The surface that this binder covers on spermidine synthase, an enzyme that makes the polyamine spermidine, is a mixed one. Exposed phenylalanines, isoleucine and methionine form greasy patches on helices and strands. Around them lie basic side chains, and loops to one side carry a cluster of aspartates. The binder is a nanobody, numbered here sequentially along its chain. Every structure and every binding effect below is computed, a reasonable guess from a prediction model rather than a measurement.

Target, spermidine synthase: MEIKIDVPVGKKGIWEIDEFEISERQAQEFNMRALFQFSSSNSDRRVEAGTYKRLVRDGKDTIMSNTPAEINDCAHFIRMAHGKVLINGLGLGVVLTAILKKKEIKSVVVIEKEKDVIDLVAPTFKDKRLTIINEDAYEYKPPKGERYDFVWHDIWDDLCSDNLELMGKLHRKYGRRTSWQDSWGKLICLHQRTR
Starting nanobody: QVQLVESGGGLVQAGGSLRLACIASGRTSSIHVMAWFRQAPGKEREFVAAITRKTGNTYYGESVKGRFTISRDNAKNTVYLQMNRLKPEDTAVYFCAAAGKTRYIGLFPFFVSFWGQGTQVTVSS

In the starting model, the third binding loop (CDR3) does most of the work. Binder Lys101 and Arg103 form salt bridges with target Asp157 and Asp154, binder Leu107 and Phe110 meet target Phe30 and Phe20, and the binder's framework and first two loops touch the rim. This design is the first incumbent.

Arginine 27 to isoleucine with lysine 101 to asparagine, on the target: probable impairment, of plain size. Arg27, in CDR1, sits near target Lys60, a like charge, and Ile27 makes no steady contact. Lys101 holds target Asp157 by a salt bridge; Asn101 keeps only a hydrogen bond to the backbone of target Thr62. Losing a positive charge beside an aspartate probably costs more than easing the repulsion gains. The incumbent stays.

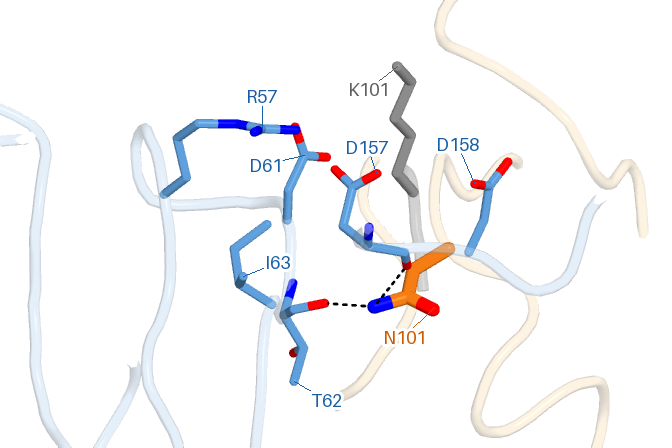
Lysine 101 to asparagine in close-up, old side chain gray, new one orange, and target residues including Asp157 and Thr62 blue. Here and below, any dashes link polar atoms that lie close in one sampled model; the text counts only contacts that most of the models share.

As a variant of the incumbent, glycine 100 to histidine with arginine 103 to phenylalanine is predicted to be a much weaker binder. Gly100 pairs backbone to backbone with target Lys60, while Arg103 bridges to target Asp154 and lies against target Trp184. Phenylalanine cannot replace that charge, a likely part of the problem, but the model finds no dependable placement for the variant. The incumbent stays.

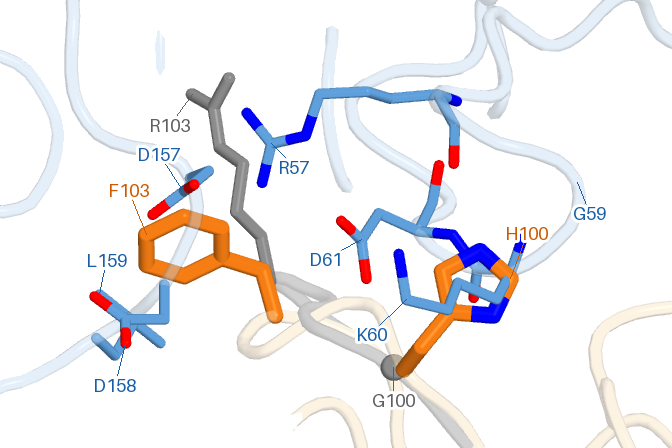
Glycine 100 to histidine and arginine 103 to phenylalanine, laid onto the earlier pose near target Lys60, Asp157 and Asp158.

What is modeled next is arginine 103 to asparagine with phenylalanine 114 to glutamate, and it appears to impair binding severely. Asparagine is polar but uncharged, so the salt bridge to target Asp154 has no equivalent. Phe114 rests against target Lys60, where glutamate might have offered an opposite charge; no trustworthy pose shows it doing so. The incumbent is unchanged.

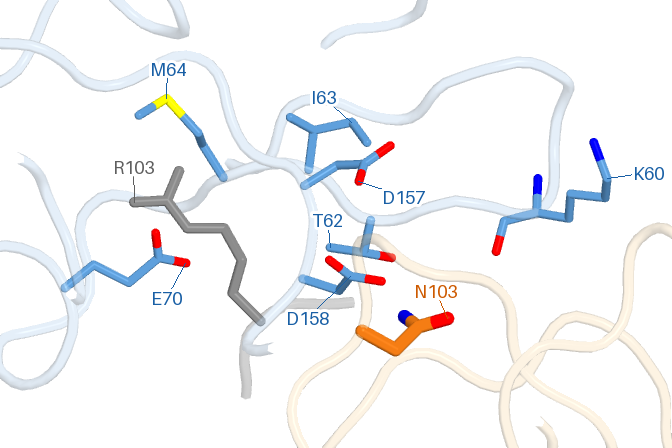
Arginine 103 to asparagine, laid onto the earlier pose near target Glu70, Asp157 and Asp158.

Glycine 106 to valine with leucine 107 to tyrosine, on the target: probable impairment, and a large one. Gly106 gives a backbone hydrogen bond to target Arg33, and Leu107 sits against target Phe30. Both replacements are bulkier, and crowding in this part of CDR3 is a reasonable suspicion, though the pair cannot be separated. The incumbent stays.

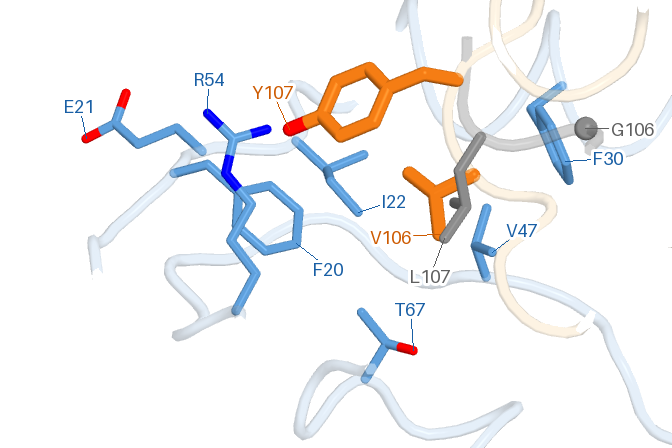
Glycine 106 to valine and leucine 107 to tyrosine near target Ile22, Phe30 and Val47.

As a variant of the incumbent, serine 30 to glutamate with glycine 100 to tyrosine is predicted to bind far more weakly. Ser30, in CDR1, lies against target Lys60, the same residue that Gly100 pairs with. Glutamate's charge should suit a lysine, so the added bulk at position 100 is the likelier fault, but this remains a guess without a reliable pose. The incumbent stays.

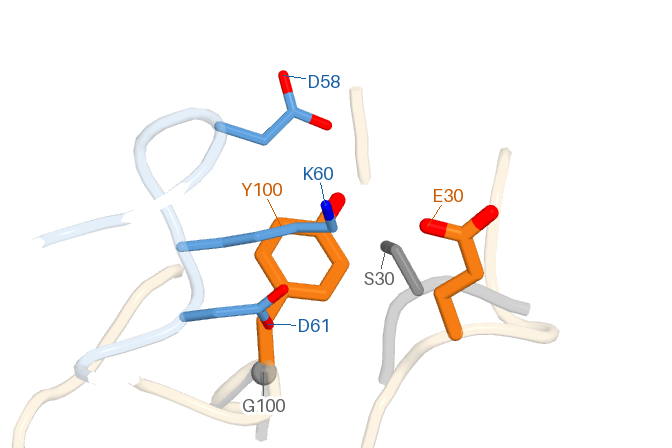
Serine 30 to glutamate and glycine 100 to tyrosine, laid onto the earlier pose near target Asp58, Lys60 and Asp61.

The next case modeled is serine 30 to isoleucine with arginine 103 to tryptophan, and it appears to impair binding heavily. Tryptophan could in principle stack near target Trp184, but it has no positive charge for target Asp154, which may matter more. Isoleucine also replaces a small polar side chain beside target Lys60. The two effects are not separated, and the incumbent stays.

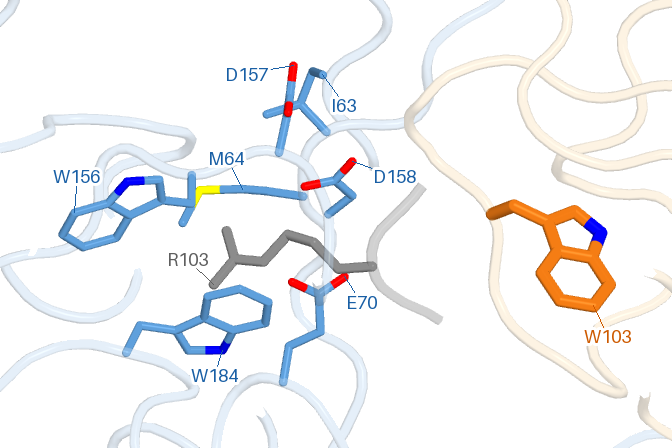
Arginine 103 to tryptophan, laid onto the earlier pose near target Glu70, Trp156 and Trp184.

Arginine 103 to isoleucine with leucine 107 to aspartate, on the target: probable impairment, again large. One substitution removes a positive charge facing target aspartates; the other puts a negative charge where leucine met target Phe30. Both run against the local chemistry, so either could contribute. The incumbent stays.

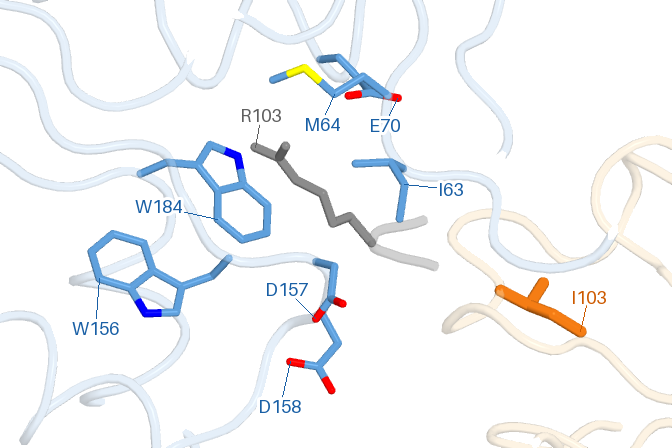
Arginine 103 to isoleucine, laid onto the earlier pose near target Glu70, Asp157 and Trp184.

As a variant of the incumbent, serine 30 to arginine with leucine 107 to tryptophan is predicted to be a far weaker binder. Arginine places a positive charge beside target Lys60, which should repel it, and tryptophan is much larger than the leucine at target Phe30. The model settles on no clear arrangement, so the blame stays shared. The incumbent is unchanged.

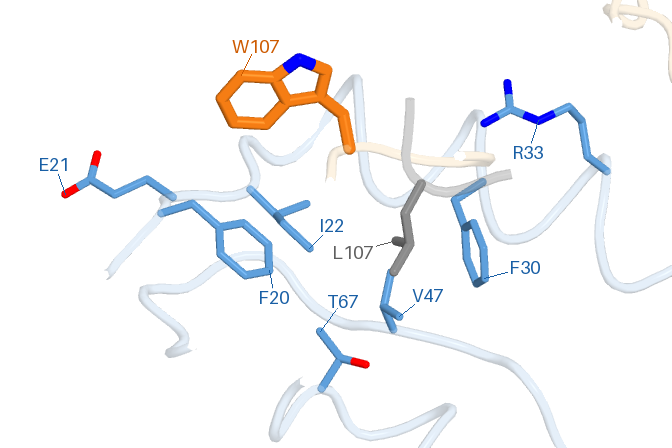
Leucine 107 to tryptophan, laid onto the earlier pose near target Phe30, Arg33 and Val47.

What is modeled here is phenylalanine 111 to glutamate with serine 113 to alanine, and it appears to enhance binding, plainly. Glu111 still lies against target Thr62, as Phe111 did. Ala113 keeps its contact with target Lys60 but loses serine's hydrogen bond to that residue's backbone. Elsewhere, binder Arg103 gains a side-chain hydrogen bond to the backbone of target Ile63, and binder Tyr104 reaches target Phe30. A negative charge may suit this basic stretch of the target, though no new salt bridge appears at position 111. Both substitutions carry forward into the new incumbent.

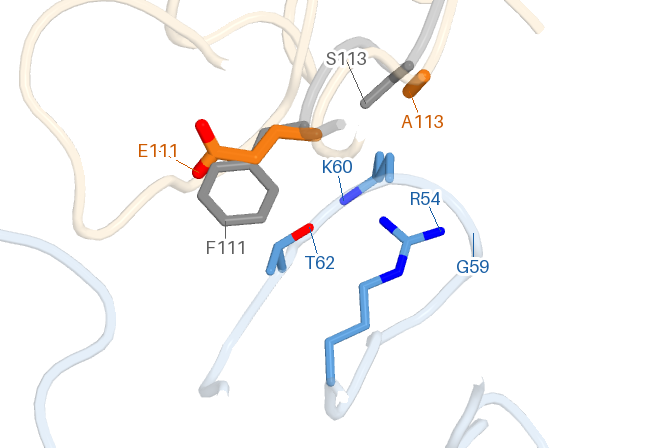
Phenylalanine 111 to glutamate and serine 113 to alanine near target Arg54, Lys60 and Thr62.

Lysine 101 to arginine with tyrosine 104 to tryptophan, on the target: probable impairment, of large size. In the new incumbent, Lys101 bridges to target Asp158, and Tyr104 hydrogen-bonds with target Ser65, Thr67 and Glu70. Arginine keeps the charge, so charge alone does not explain the result; greater size at both positions may. The incumbent stays.

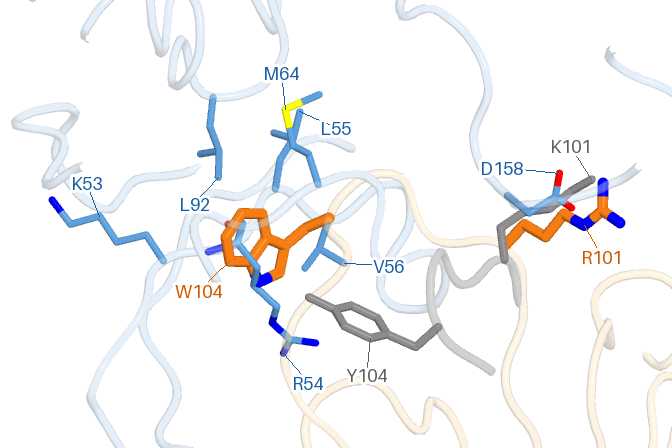
Lysine 101 to arginine and tyrosine 104 to tryptophan, laid onto the earlier pose near target Arg54, Met64 and Asp158.

As a variant of the incumbent, leucine 107 to phenylalanine with alanine 113 to tryptophan is predicted to bind far more weakly. Leu107 now only grazes target Arg33, so little contact is at stake there. Ala113 sits snugly against target Lys60, and tryptophan is far bulkier, a plausible but unproven cause. The incumbent stays.

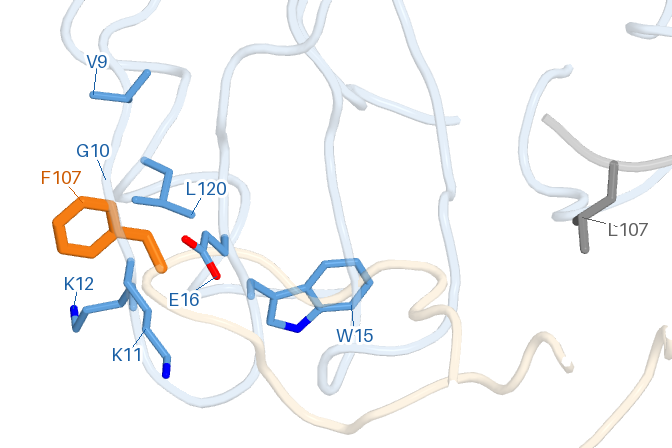
Leucine 107 to phenylalanine, laid onto the earlier pose, with target Trp15, Glu16 and Leu120 among the residues drawn.

The pair modeled now is tyrosine 104 to serine with phenylalanine 108 to arginine, and it appears to impair binding severely. Phe108 lies against target Phe30 and Val47, a greasy setting that probably suits a charged arginine poorly. Serine is also too short to replace all of tyrosine's contacts. Neither substitution is tested alone, and the incumbent stays.

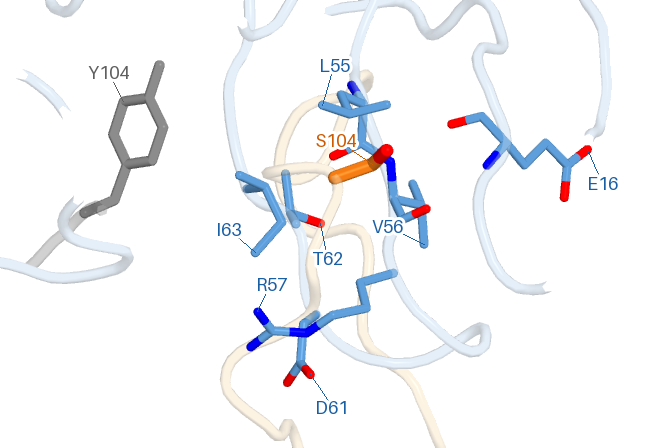
Tyrosine 104 to serine, laid onto the earlier pose near target Arg57, Asp61 and Ile63.

Arginine 103 to asparagine with isoleucine 105 to leucine, on the target: probable impairment, and large. Arg103 now bridges to both target Glu70 and Asp154, contacts an uncharged asparagine cannot match. Ile105 touches target Phe30 and Phe38; leucine is similar in size and greasiness, so the arginine's loss looks the likelier cause. The incumbent stays.

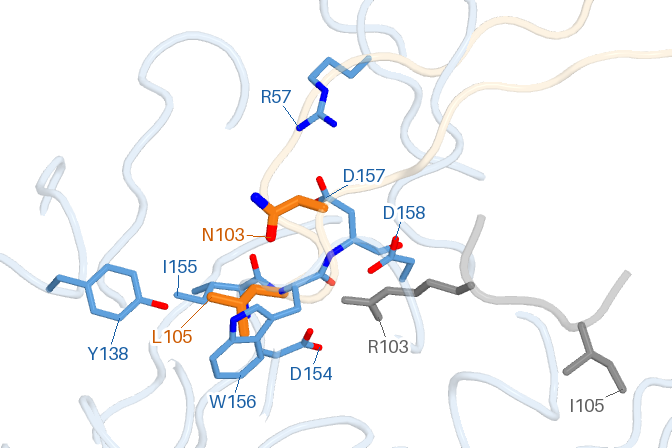
Arginine 103 to asparagine and isoleucine 105 to leucine, laid onto the earlier pose near target Asp154, Trp156 and Asp157.

As a variant of the incumbent, arginine 103 to tyrosine with glycine 106 to tyrosine is predicted to be a much weaker binder. Tyrosine can hydrogen-bond but cannot supply arginine's positive charge to target Glu70 and Asp154. At position 106 it adds a large ring where glycine barely meets target Arg33. Either change may hurt, and the incumbent stays.

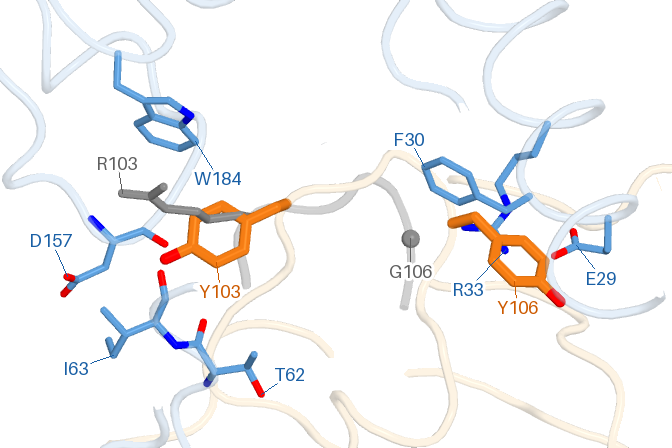
Arginine 103 to tyrosine and glycine 106 to tyrosine, laid onto the earlier pose near target Phe30, Arg33 and Trp184.

Next modeled is tyrosine 104 to histidine with leucine 107 to phenylalanine, and it appears to impair binding by a wide margin. Tyr104 contacts target Phe30 and hydrogen-bonds with target Glu70, while Leu107 has little to lose. Histidine can still be polar and aromatic, so the listed contacts do not explain the size of the drop. The incumbent stays.

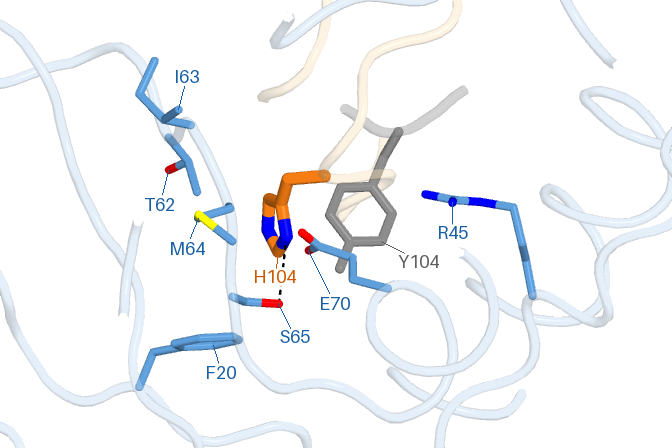
Tyrosine 104 to histidine near target Arg45, Ser65 and Glu70.

Threonine 52 to arginine with phenylalanine 110 to tyrosine, on the target: probable improvement, a plain one. Thr52, in CDR2, has no steady contact, and Arg52 only brushes target Asp158. Tyr110 stays against target Phe20 and Ile22, keeps the backbone hydrogen bond to target Arg54, and now touches that arginine's surface too. Tyrosine's added polarity may suit this half-greasy, half-basic spot. Both substitutions carry forward, making a new incumbent.

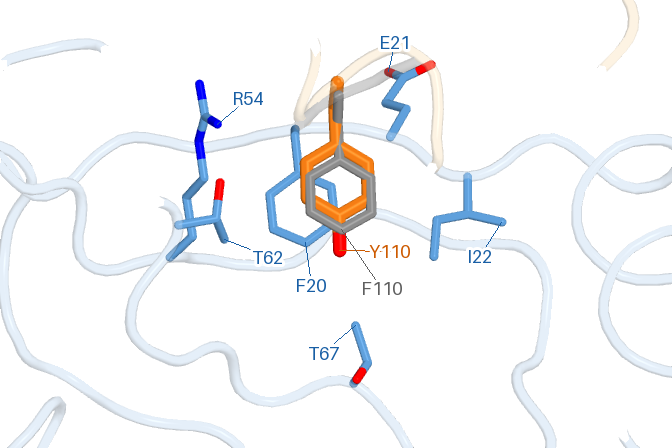
Phenylalanine 110 to tyrosine near target Phe20, Ile22 and Arg54.

As a variant of this incumbent, tyrosine 104 to asparagine with phenylalanine 108 to methionine is predicted to be a plainly stronger binder. Asn104 still meets target Phe30 but trades a hydrogen bond with target Thr67 for one with target Arg45. Met108 stays against target Ile22 and Phe30 while giving up target Gln26 and Val47. Smaller or more flexible side chains may let the loop settle better: binder Ile105 gains target Asn42, and Leu107 gains a backbone hydrogen bond to target Arg33. Both substitutions carry forward.

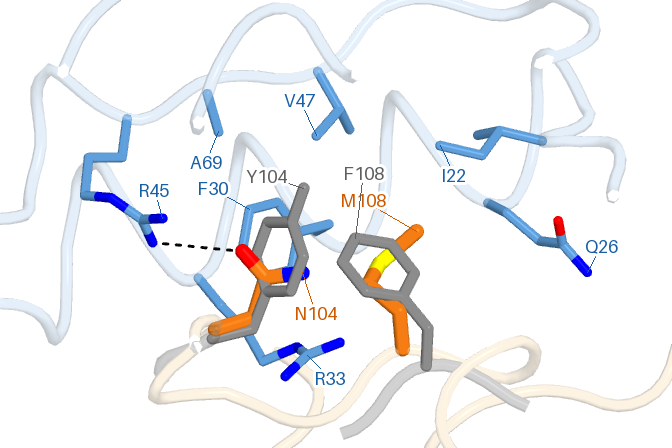
Tyrosine 104 to asparagine and phenylalanine 108 to methionine near target Phe30, Arg33 and Arg45.

The overall best design is this one, carrying all six accepted substitutions, and it is predicted to bind far better than the starting nanobody.

Best design: QVQLVESGGGLVQAGGSLRLACIASGRTSSIHVMAWFRQAPGKEREFVAAIRRKTGNTYYGESVKGRFTISRDNAKNTVYLQMNRLKPEDTAVYFCAAAGKTRNIGLMPYEVAFWGQGTQVTVSS

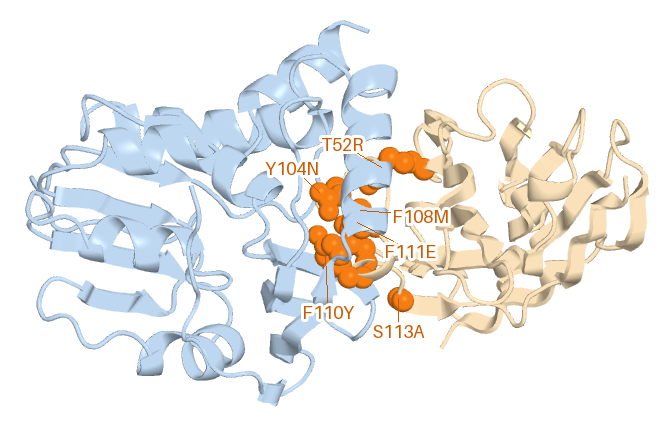
The whole complex, target pale blue and binder pale orange, with the side chains that differ from the start as orange spheres.

What this target wants, as far as the predictions go, is a CDR3 with positive charge at one end and compact, mostly greasy contacts at the other. They favor arginine at binder position 103, facing target Glu70 and Asp154: asparagine, phenylalanine, tryptophan, isoleucine and tyrosine all fare far worse there, though always alongside a second change. They favor lysine at 101, near target Asp157; even arginine fails there, in company with another substitution.

Glycine at 100 and 106, and leucine at 107, are best left alone, since every replacement tried falls in a losing pair. The same caution covers serine 30. Position 108 favors an uncharged, greasy side chain against target Ile22 and Phe30, and methionine serves in the best design. Position 110 favors tyrosine, position 111 tolerates glutamate, and position 113 favors something small beside target Lys60. Position 104 is less clear: asparagine succeeds where tryptophan, serine and histidine sit in failing pairs, so its partners may matter as much as its own chemistry.

The predictions advise against removing the positive charges that face the acidic loops, adding bulk to the tight turns of CDR3, or placing charge against the greasy patch around target Phe30. Because nearly every lesson comes from paired changes, single substitutions would be the most informative next test.